Q: The target is a four helix bundle protein from Leptolyngbyaceae, with this sequence: MGQNFATAYAMNYQPEGYKDLIAYQLAFNESMRLYWVLPMLPDEEDSLLAAKLVEGSRLVCSYLAEAWENRRSRELFVAKLNTAEAKVAAMQTWIAFAVECGYLPVEDGQMHCDLYGDVLVEIGRLVQTAAVVVNLAG

The starting minibinder has this sequence: MLSPEERAYFEYMRRGARRYVRRAFGGDREALREALEAAREIPREEARERHATAEPGSRRFRIAMLRMYLPYLE

This is the structural model for those sequences.
């Protein structure tokens, strides 16, 4: 019997949906932290940067939800997880710009980047699980 | 003595911190006063930890964030 990530996951742990993924929970909480940071960002000078931070943070969450819904296809699952990873890297880059432009203190930027680092760790664990599950016994 | 660049950065941060206060406390002077008293009791490093770990938007989170921006409000 062949096994994939969703089957192995169901046998050992039974998440009821994408909201049970640790990566999703971390990404969602970080998106809400950034929501509270918005007042610190300039409205006039760089509304594009603020928009990128907001949109990007929410896209990370949606890509993880999409990955979960594609979990029966290893290729689609991993592809969507890689898309989420790419967006997290973009988020860390935009946070670095916010710090370099003087919109956020260095300590605040470091904190947000570290929290996204935790999201990357959890996405990586999901990717590794998919790779291991794919090596199915015949 | 602050350089012109340092003064400009401070005032930028002060404006942002004031916008944050309006969002977090909605002009409720009593709530703000109590939150400022609580924020002053928190070491800066603990406030950063709370900001990273507390539920976003909770009172604990909002006071921690207030502490992080306290230097710009005083």
């Amino acid at each position: 019997m062949g096994q994939n990530f969703a089957t192995a996951y169901a046998m050992n742990y039974q998440p009821e949906g994408y909201k049970d993924l640790i990566a999703y929970q971390l990404a969602f909480n970080e998106s809400m932290r950034l929501y509270w940071v918005l007042p610190m960002l300039p409205d006039e000078e760089d509304s594009l940067l603020a928009a990128k931070l907001v949109e990007g943070s929410r896209l990370v969450c949606s890509y993880l939800a999409e990955a979960w819904e594609n979990r029966r296809s290893r290729e689609l699952f991993v592809a969507k997880l890689n898309t989420a990873e790419a967006k997290v890297a973009a988020m860390q880059t935009w946070i670095a710009f916010a710090v370099e432009c003087g919109y956020l203190p260095v300590e605040d930027g470091q904190m947000h980047c570290d929290l996204y680092g935790d999201v990357l760790v959890e996405i990586g664990r999901l990717v590794q699980t998919a790779a291991v599950v794919v090596n199915l016994a015949g | 003595m602050l350089s012109p660049e340092e003064r400009a950065y401070f005032e930028y941060m002060r404006r942002g911190a004031r916008r944050y206060v309006r969002r977090a406390f909605g002009g409720d002077r009593e709530a703000l006063r109590e939150a400022l008293e609580a924020a002053r009791e928190i070491p800066r490093e603990e406030a950063r930890e709370r900001h990273a770990t507390a539920e976003p938007g909770s009172r604990r989170f909002r006071i921690a964030m207030l502490r992080m921006y306290l230097p710009y409000l005083e």

A: All the structures and binding outcomes here are computational predictions, and none has been measured.

Q: In helix 4 of the binder, Tyr69 rests against target Met40 and hydrogen-bonds to target Asp108. Can you tell me whether Tyr69Trp improves or worsens predicted binding?

A: It worsens it, and the mutant cannot be placed reliably on the target. The larger indole probably fits poorly, and it lacks tyrosine's hydroxyl for bonding to the aspartate.

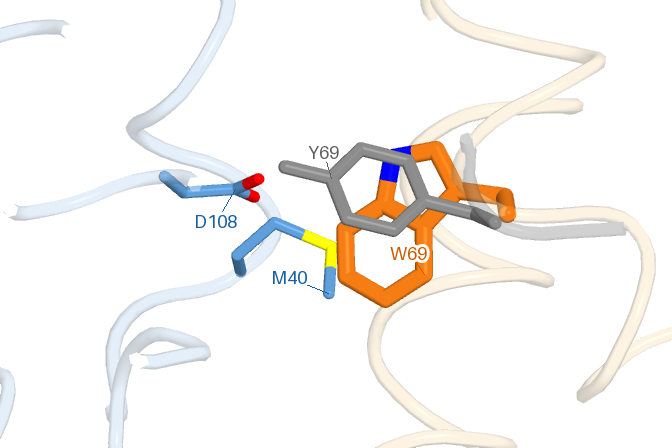
Tyr69Trp is overlaid on the earlier pose beside target Met40 and Asp108, with the old side chain gray, the new one orange and target residues blue. Throughout, dashed lines are the polar contacts of just the one model drawn; the text counts only contacts that most of the models share.

Q: Binder Arg48, in helix 3, forms a salt bridge with target Glu107. Does Arg48Leu leave predicted affinity intact?

A: Yes, it is about the same. Leucine touches target Met111 instead, and that nonpolar contact may offset the lost charge pair. The start remains the running best.

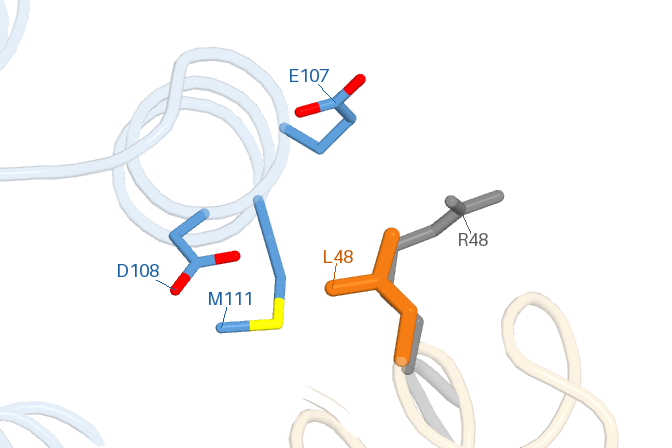
Arg48Leu is shown with target Glu107, Asp108 and Met111.

Q: Binder Arg19, in helix 1, lies against target Pro39 and hydrogen-bonds to its backbone. Is modelled binding stronger or weaker with Arg19Ala?

A: Weaker, with no dependable bound structure. Alanine is probably too short to reach the proline, and its side chain cannot donate a hydrogen bond.

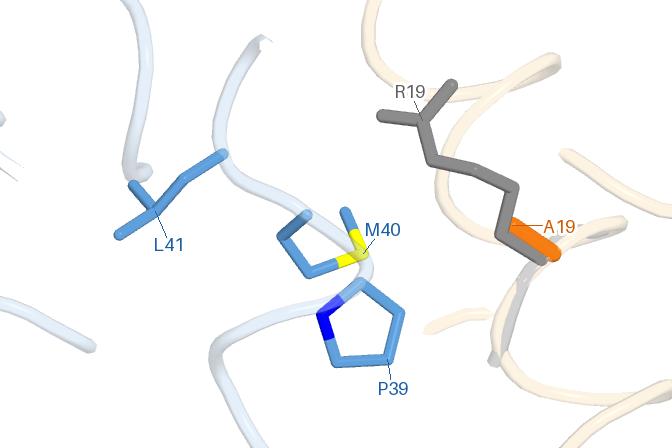
Arg19Ala is overlaid on the earlier pose beside target Pro39, Met40 and Leu41.

Q: Binder Tyr12, in helix 1, hydrogen-bonds to the backbone of target Met40 and touches target Pro42 and Tyr103. Does Tyr12Arg improve or worsen predicted binding?

A: It improves it greatly, and this mutant becomes the running best. Arginine keeps the Tyr103 contact and bonds to the backbone of target Cys101. Binder Met13 gains contacts with target Tyr103 and Leu104, and binder Tyr69 with target Pro105. Replacing a rigid ring with a flexible donor may let the binder settle against this target loop.

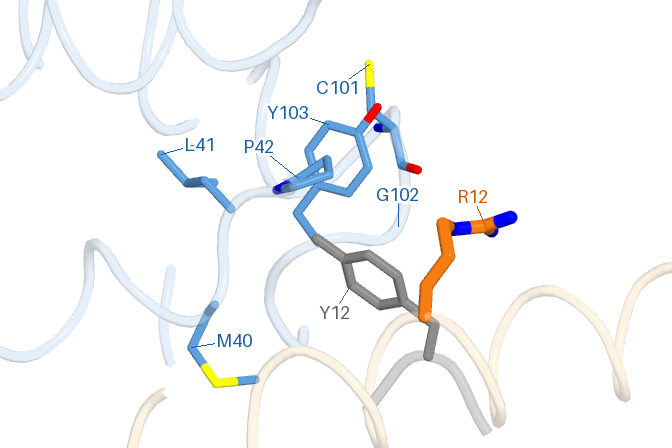
Tyr12Arg is shown with target Met40, Pro42, Cys101 and Tyr103.

Q: Binder Tyr69 now touches target Met40, Pro105 and Asp108, still hydrogen-bonding to the aspartate. Does Tyr69Ile preserve affinity?

A: No, predicted affinity drops. Isoleucine keeps only the Met40 contact, and binder Met13 loses target Tyr103 and Leu104, although binder Arg48 gains a salt bridge to target Asp108. Together with the tryptophan result, this suggests that the site suits tyrosine's particular reach and hydroxyl.

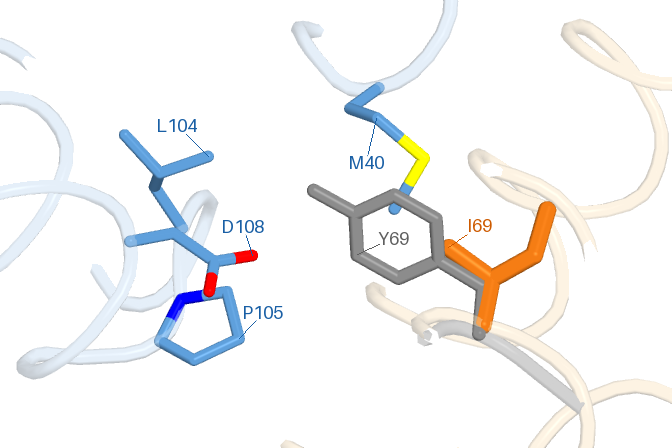
Tyr69Ile is shown with target Met40, Leu104, Pro105 and Asp108.

Q: Binder Arg62, in helix 4, leans on target Trp36. Which word fits the Arg62Phe mutant's binding, stronger or weaker?

A: Stronger, by prediction, so Phe62 joins Arg12 in the running best. It also meets Trp36, and an aromatic ring plausibly suits that indole better than a charged chain. Binder Arg48 gains a salt bridge with target Asp108 and a contact with target Met111, which may contribute. Binder Arg12 and Arg19 lose their bonds to the backbones of target Cys101 and Leu41, respectively.

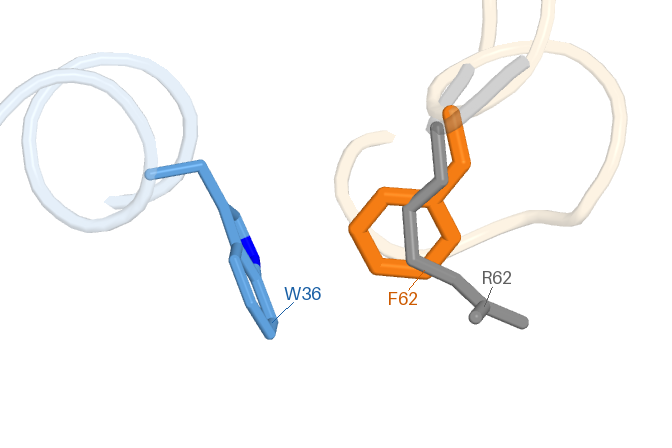
Arg62Phe is shown with target Trp36.

Q: Binder Arg60, also in helix 4, has no lasting contact with the target. Does Arg60Glu help or hurt binding?

A: It is predicted to help, and it is carried into the running best. Glutamate makes no consistent contact either, while binder Tyr20 gains target Trp36 and binder Met65 loses target Val37. The contacts offer no clear explanation, though the charge reversal might act indirectly.

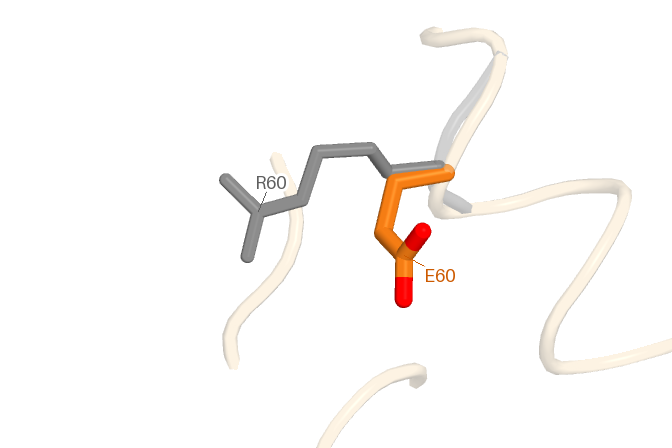
Arg60Glu is shown with no target residue near enough to draw.

Q: Binder Arg19 now touches target Pro39 and bonds to the backbones of both Pro39 and Met40. Does affinity hold with Arg19Lys?

A: Yes, computed affinity is about equal, and the running best keeps arginine. Lysine still lies against the proline and bonds to the backbones of target Pro39 and Leu41. Given the alanine result, a long, positively charged donor seems to be what matters.

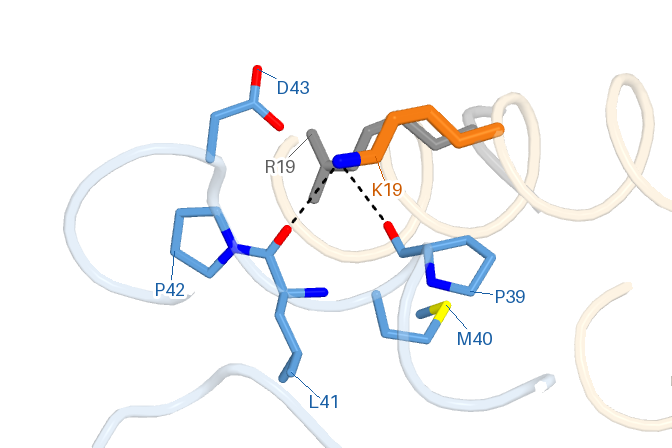
Arg19Lys is shown with target Pro39 through Asp43.

Q: Binder Met13, in helix 1, nestles against target Tyr103, Leu104 and Pro105. Is binding stronger or weaker with Met13Lys?

A: Far weaker in the prediction, which yields no trustworthy arrangement of the complex. Lysine is similarly long and flexible, but burying its charge against this largely nonpolar patch is probably costly.

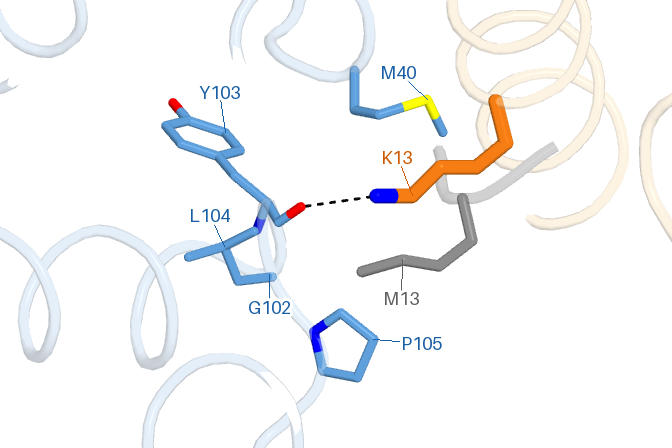
Met13Lys is shown with target Met40 and Gly102 through Pro105.

Q: Binder Tyr20, in helix 1, contacts target Trp36. Does Tyr20Phe improve or worsen predicted binding?

A: Neither; it looks neutral and is not kept. Phenylalanine touches target Trp36 and Pro39, while binder Arg23 loses its packing against target Tyr35. The ring appears sufficient here without the hydroxyl.

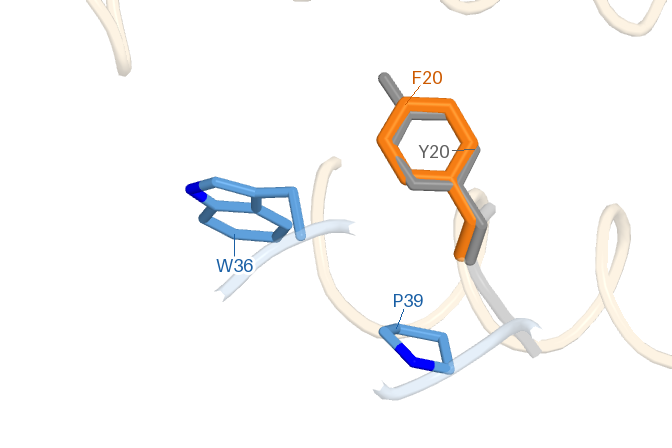
Tyr20Phe is shown with target Trp36 and Pro39.

Q: Binder Arg48 now touches target Glu107, Asp108 and Met111, with a salt bridge to Asp108. Does Arg48Gln leave affinity intact?

A: No, modelled affinity falls. Glutamine still touches Glu107 and Met111, and hydrogen-bonds to Asp108 and the Glu107 backbone, but a neutral amide may not replace the charge pair. Leucine is tolerated in the starting design, where the bridge goes to Glu107, so the value of this charge may depend on its surroundings.

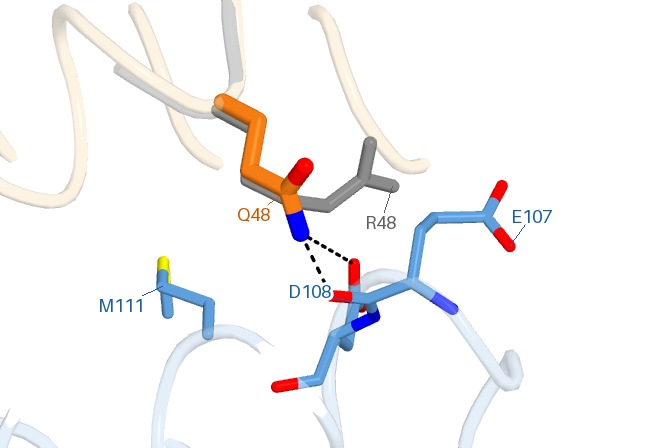
Arg48Gln is shown with target Glu107, Asp108 and Met111.

Q: In the running best, binder Arg12 hydrogen-bonds to the backbone of target Gly102. Which describes binding with Arg12Phe, stronger or weaker?

A: Much weaker, as predicted here. Phenylalanine touches target Pro42 and Tyr103, as tyrosine does in the start, but has no side-chain donor. Binder Met13 loses target Tyr103 and Leu104, and binder Ala24 loses target Trp36. Either ring at this position may keep helix 1 from seating well against the loop.

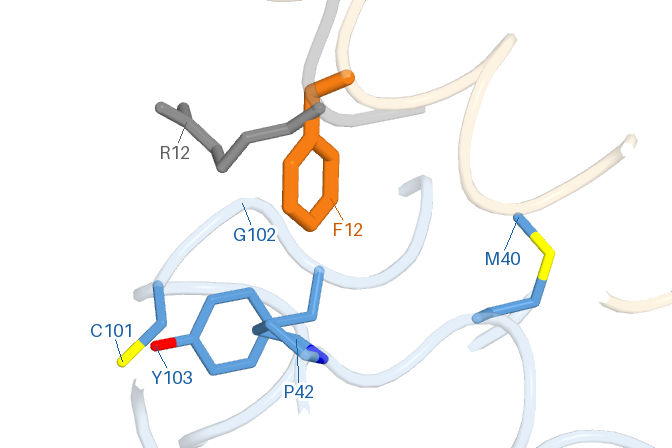
Arg12Phe is shown with target Pro42, Gly102 and Tyr103.

Q: Binder Tyr72, in helix 4, only grazes target Pro105. Can you tell me whether Tyr72Phe improves or worsens binding?

A: Neither; the prediction is about the same, and tyrosine stays. Phenylalanine makes no persistent target contact, suggesting that this peripheral hydroxyl contributes little.

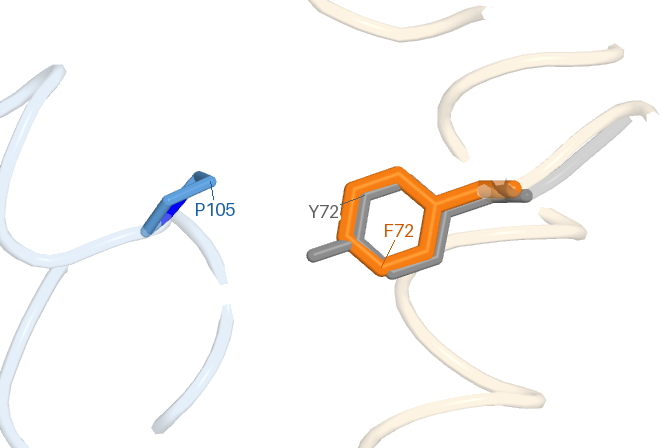
Tyr72Phe is shown with target Pro105.

Q: Binder Phe62 sits against target Trp36. Is affinity maintained with Phe62Ile?

A: No, it is expected to drop. Isoleucine still reaches Trp36, but binder Ala24 no longer does. A branched aliphatic side chain probably matches the indole less well than a flat ring, so being hydrophobic seems insufficient.

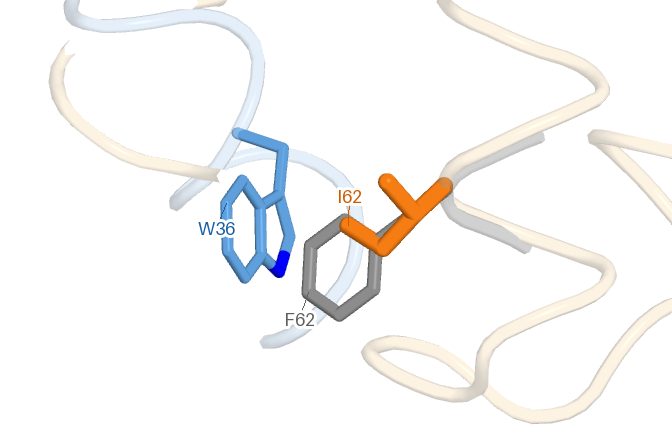
Phe62Ile is shown with target Trp36.

Q: Binder Ala52, in helix 3, touches target Met111, and its backbone hydrogen-bonds to target Arg33. Is the Ala52Ile mutant's predicted binding stronger or weaker?

A: Far weaker. Isoleucine keeps both interactions and adds target Leu115, but binder Ala24 and Met65 both lose target Trp36. The extra bulk may act as a wedge, gaining local contact while disturbing the wider fit.

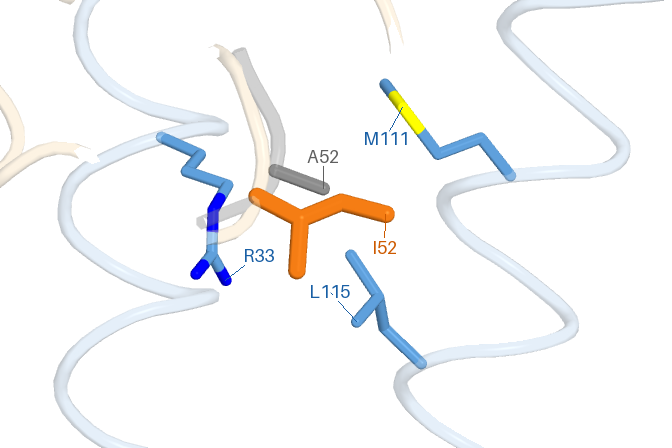
Ala52Ile is shown with target Arg33, Met111 and Leu115, with the old binder overlaid on the new pose.

Q: At that same alanine, does Ala52Thr improve or worsen predicted binding?

A: It worsens it sharply. The interactions with target Arg33 and Met111 persist, but binder His51 shifts from Met111 to Arg33, and binder Tyr20 loses target Trp36. Even this modest branched side chain may be too large, and threonine also favors helices less than alanine does.

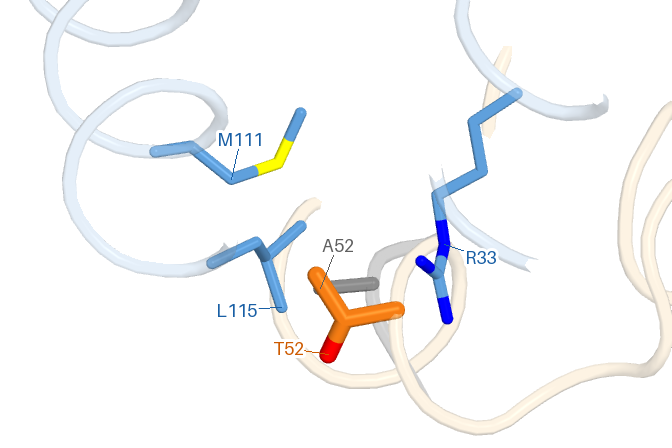
Ala52Thr is shown with target Arg33, Met111 and Leu115.

Q: Does Ala52Tyr, again beside target Arg33 and Met111, leave affinity intact?

A: No, computed affinity falls steeply. Tyrosine retains the backbone bond and touches target Arg33, Met111, His112 and Leu115, yet binder His51 loses target Met111 and binder Met65 loses target Trp36. All three replacements are larger than alanine, which points to limited room as the shared cause.

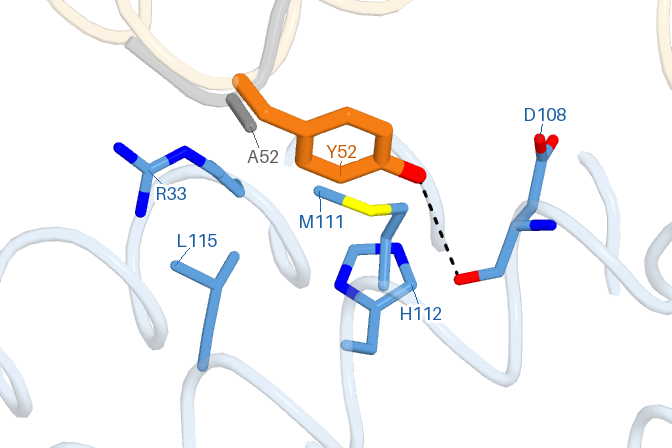
Ala52Tyr is shown with target Arg33, Met111, His112 and Leu115.

Q: Binder Phe61, in helix 4, lies against target Arg33 and Trp36. Stronger or weaker binding for Phe61Arg?

A: Much weaker by prediction, and the binder's placement becomes uncertain. The substitution removes an aromatic partner for the tryptophan and probably brings a positive charge close to the target's arginine.

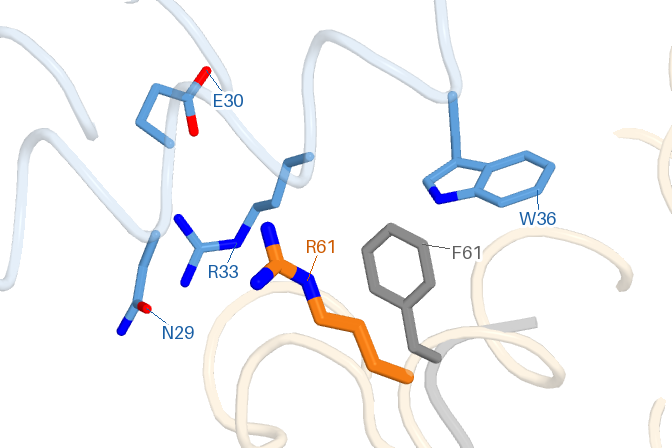
Phe61Arg is overlaid on the earlier pose beside target Asn29, Glu30, Arg33 and Trp36.

Q: Returning to binder Phe62 and its contact with target Trp36, does Phe62Val improve or worsen modelled binding?

A: It worsens it. Valine has no stable contact with the target, and binder Ala24 again loses Trp36. Valine seems too short, and like isoleucine it lacks a broad aromatic face.

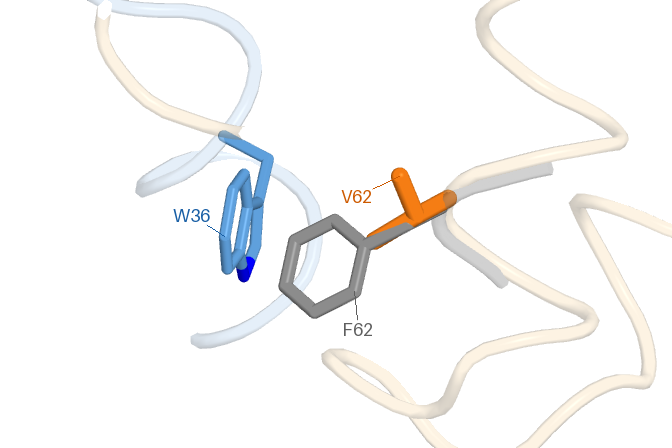
Phe62Val is shown with target Trp36.

Q: Which design comes out best overall?

A: The one carrying Tyr12Arg, Arg60Glu and Arg62Phe. It is predicted to bind far better than the start, with a confidently modelled interface. Its sequence is: MLSPEERAYFERMRRGARRYVRRAFGGDREALREALEAAREIPREEARERHATAEPGSREFFIAMLRMYLPYLE

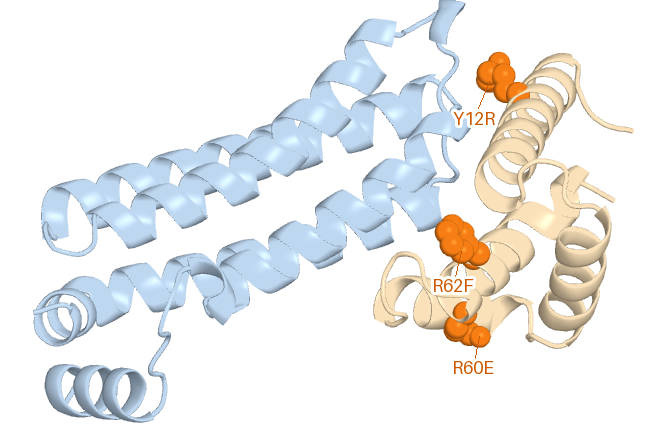
The whole final complex shows the target in pale blue and the binder in pale orange, with the substituted Arg12, Glu60 and Phe62 side chains as orange spheres.

Q: What does this target want from a binder?

A: The predictions favor aromatic packing around target Trp36, supplied by binder Phe61, Phe62 and either tyrosine or phenylalanine at position 20. Against the target loop from Gly102 to Pro105, they favor nonpolar Met13 in the binder, next to a flexible hydrogen-bond donor, Arg12.

They also favor arginine or lysine at binder position 19 for the backbone around target Pro39. Target Asp108 is best served by binder Tyr69 and, in the final interface, positively charged Arg48. Binder position 52 does best as a small alanine, and Glu60 is preferred to arginine for reasons the contacts leave open.

On the binder, the predictions argue against positive charge at 13 or 61, aromatic rings at 12, a short side chain at 19, branched aliphatics at 62, tryptophan or isoleucine at 69, and added bulk at 52, even when it touches more of the target.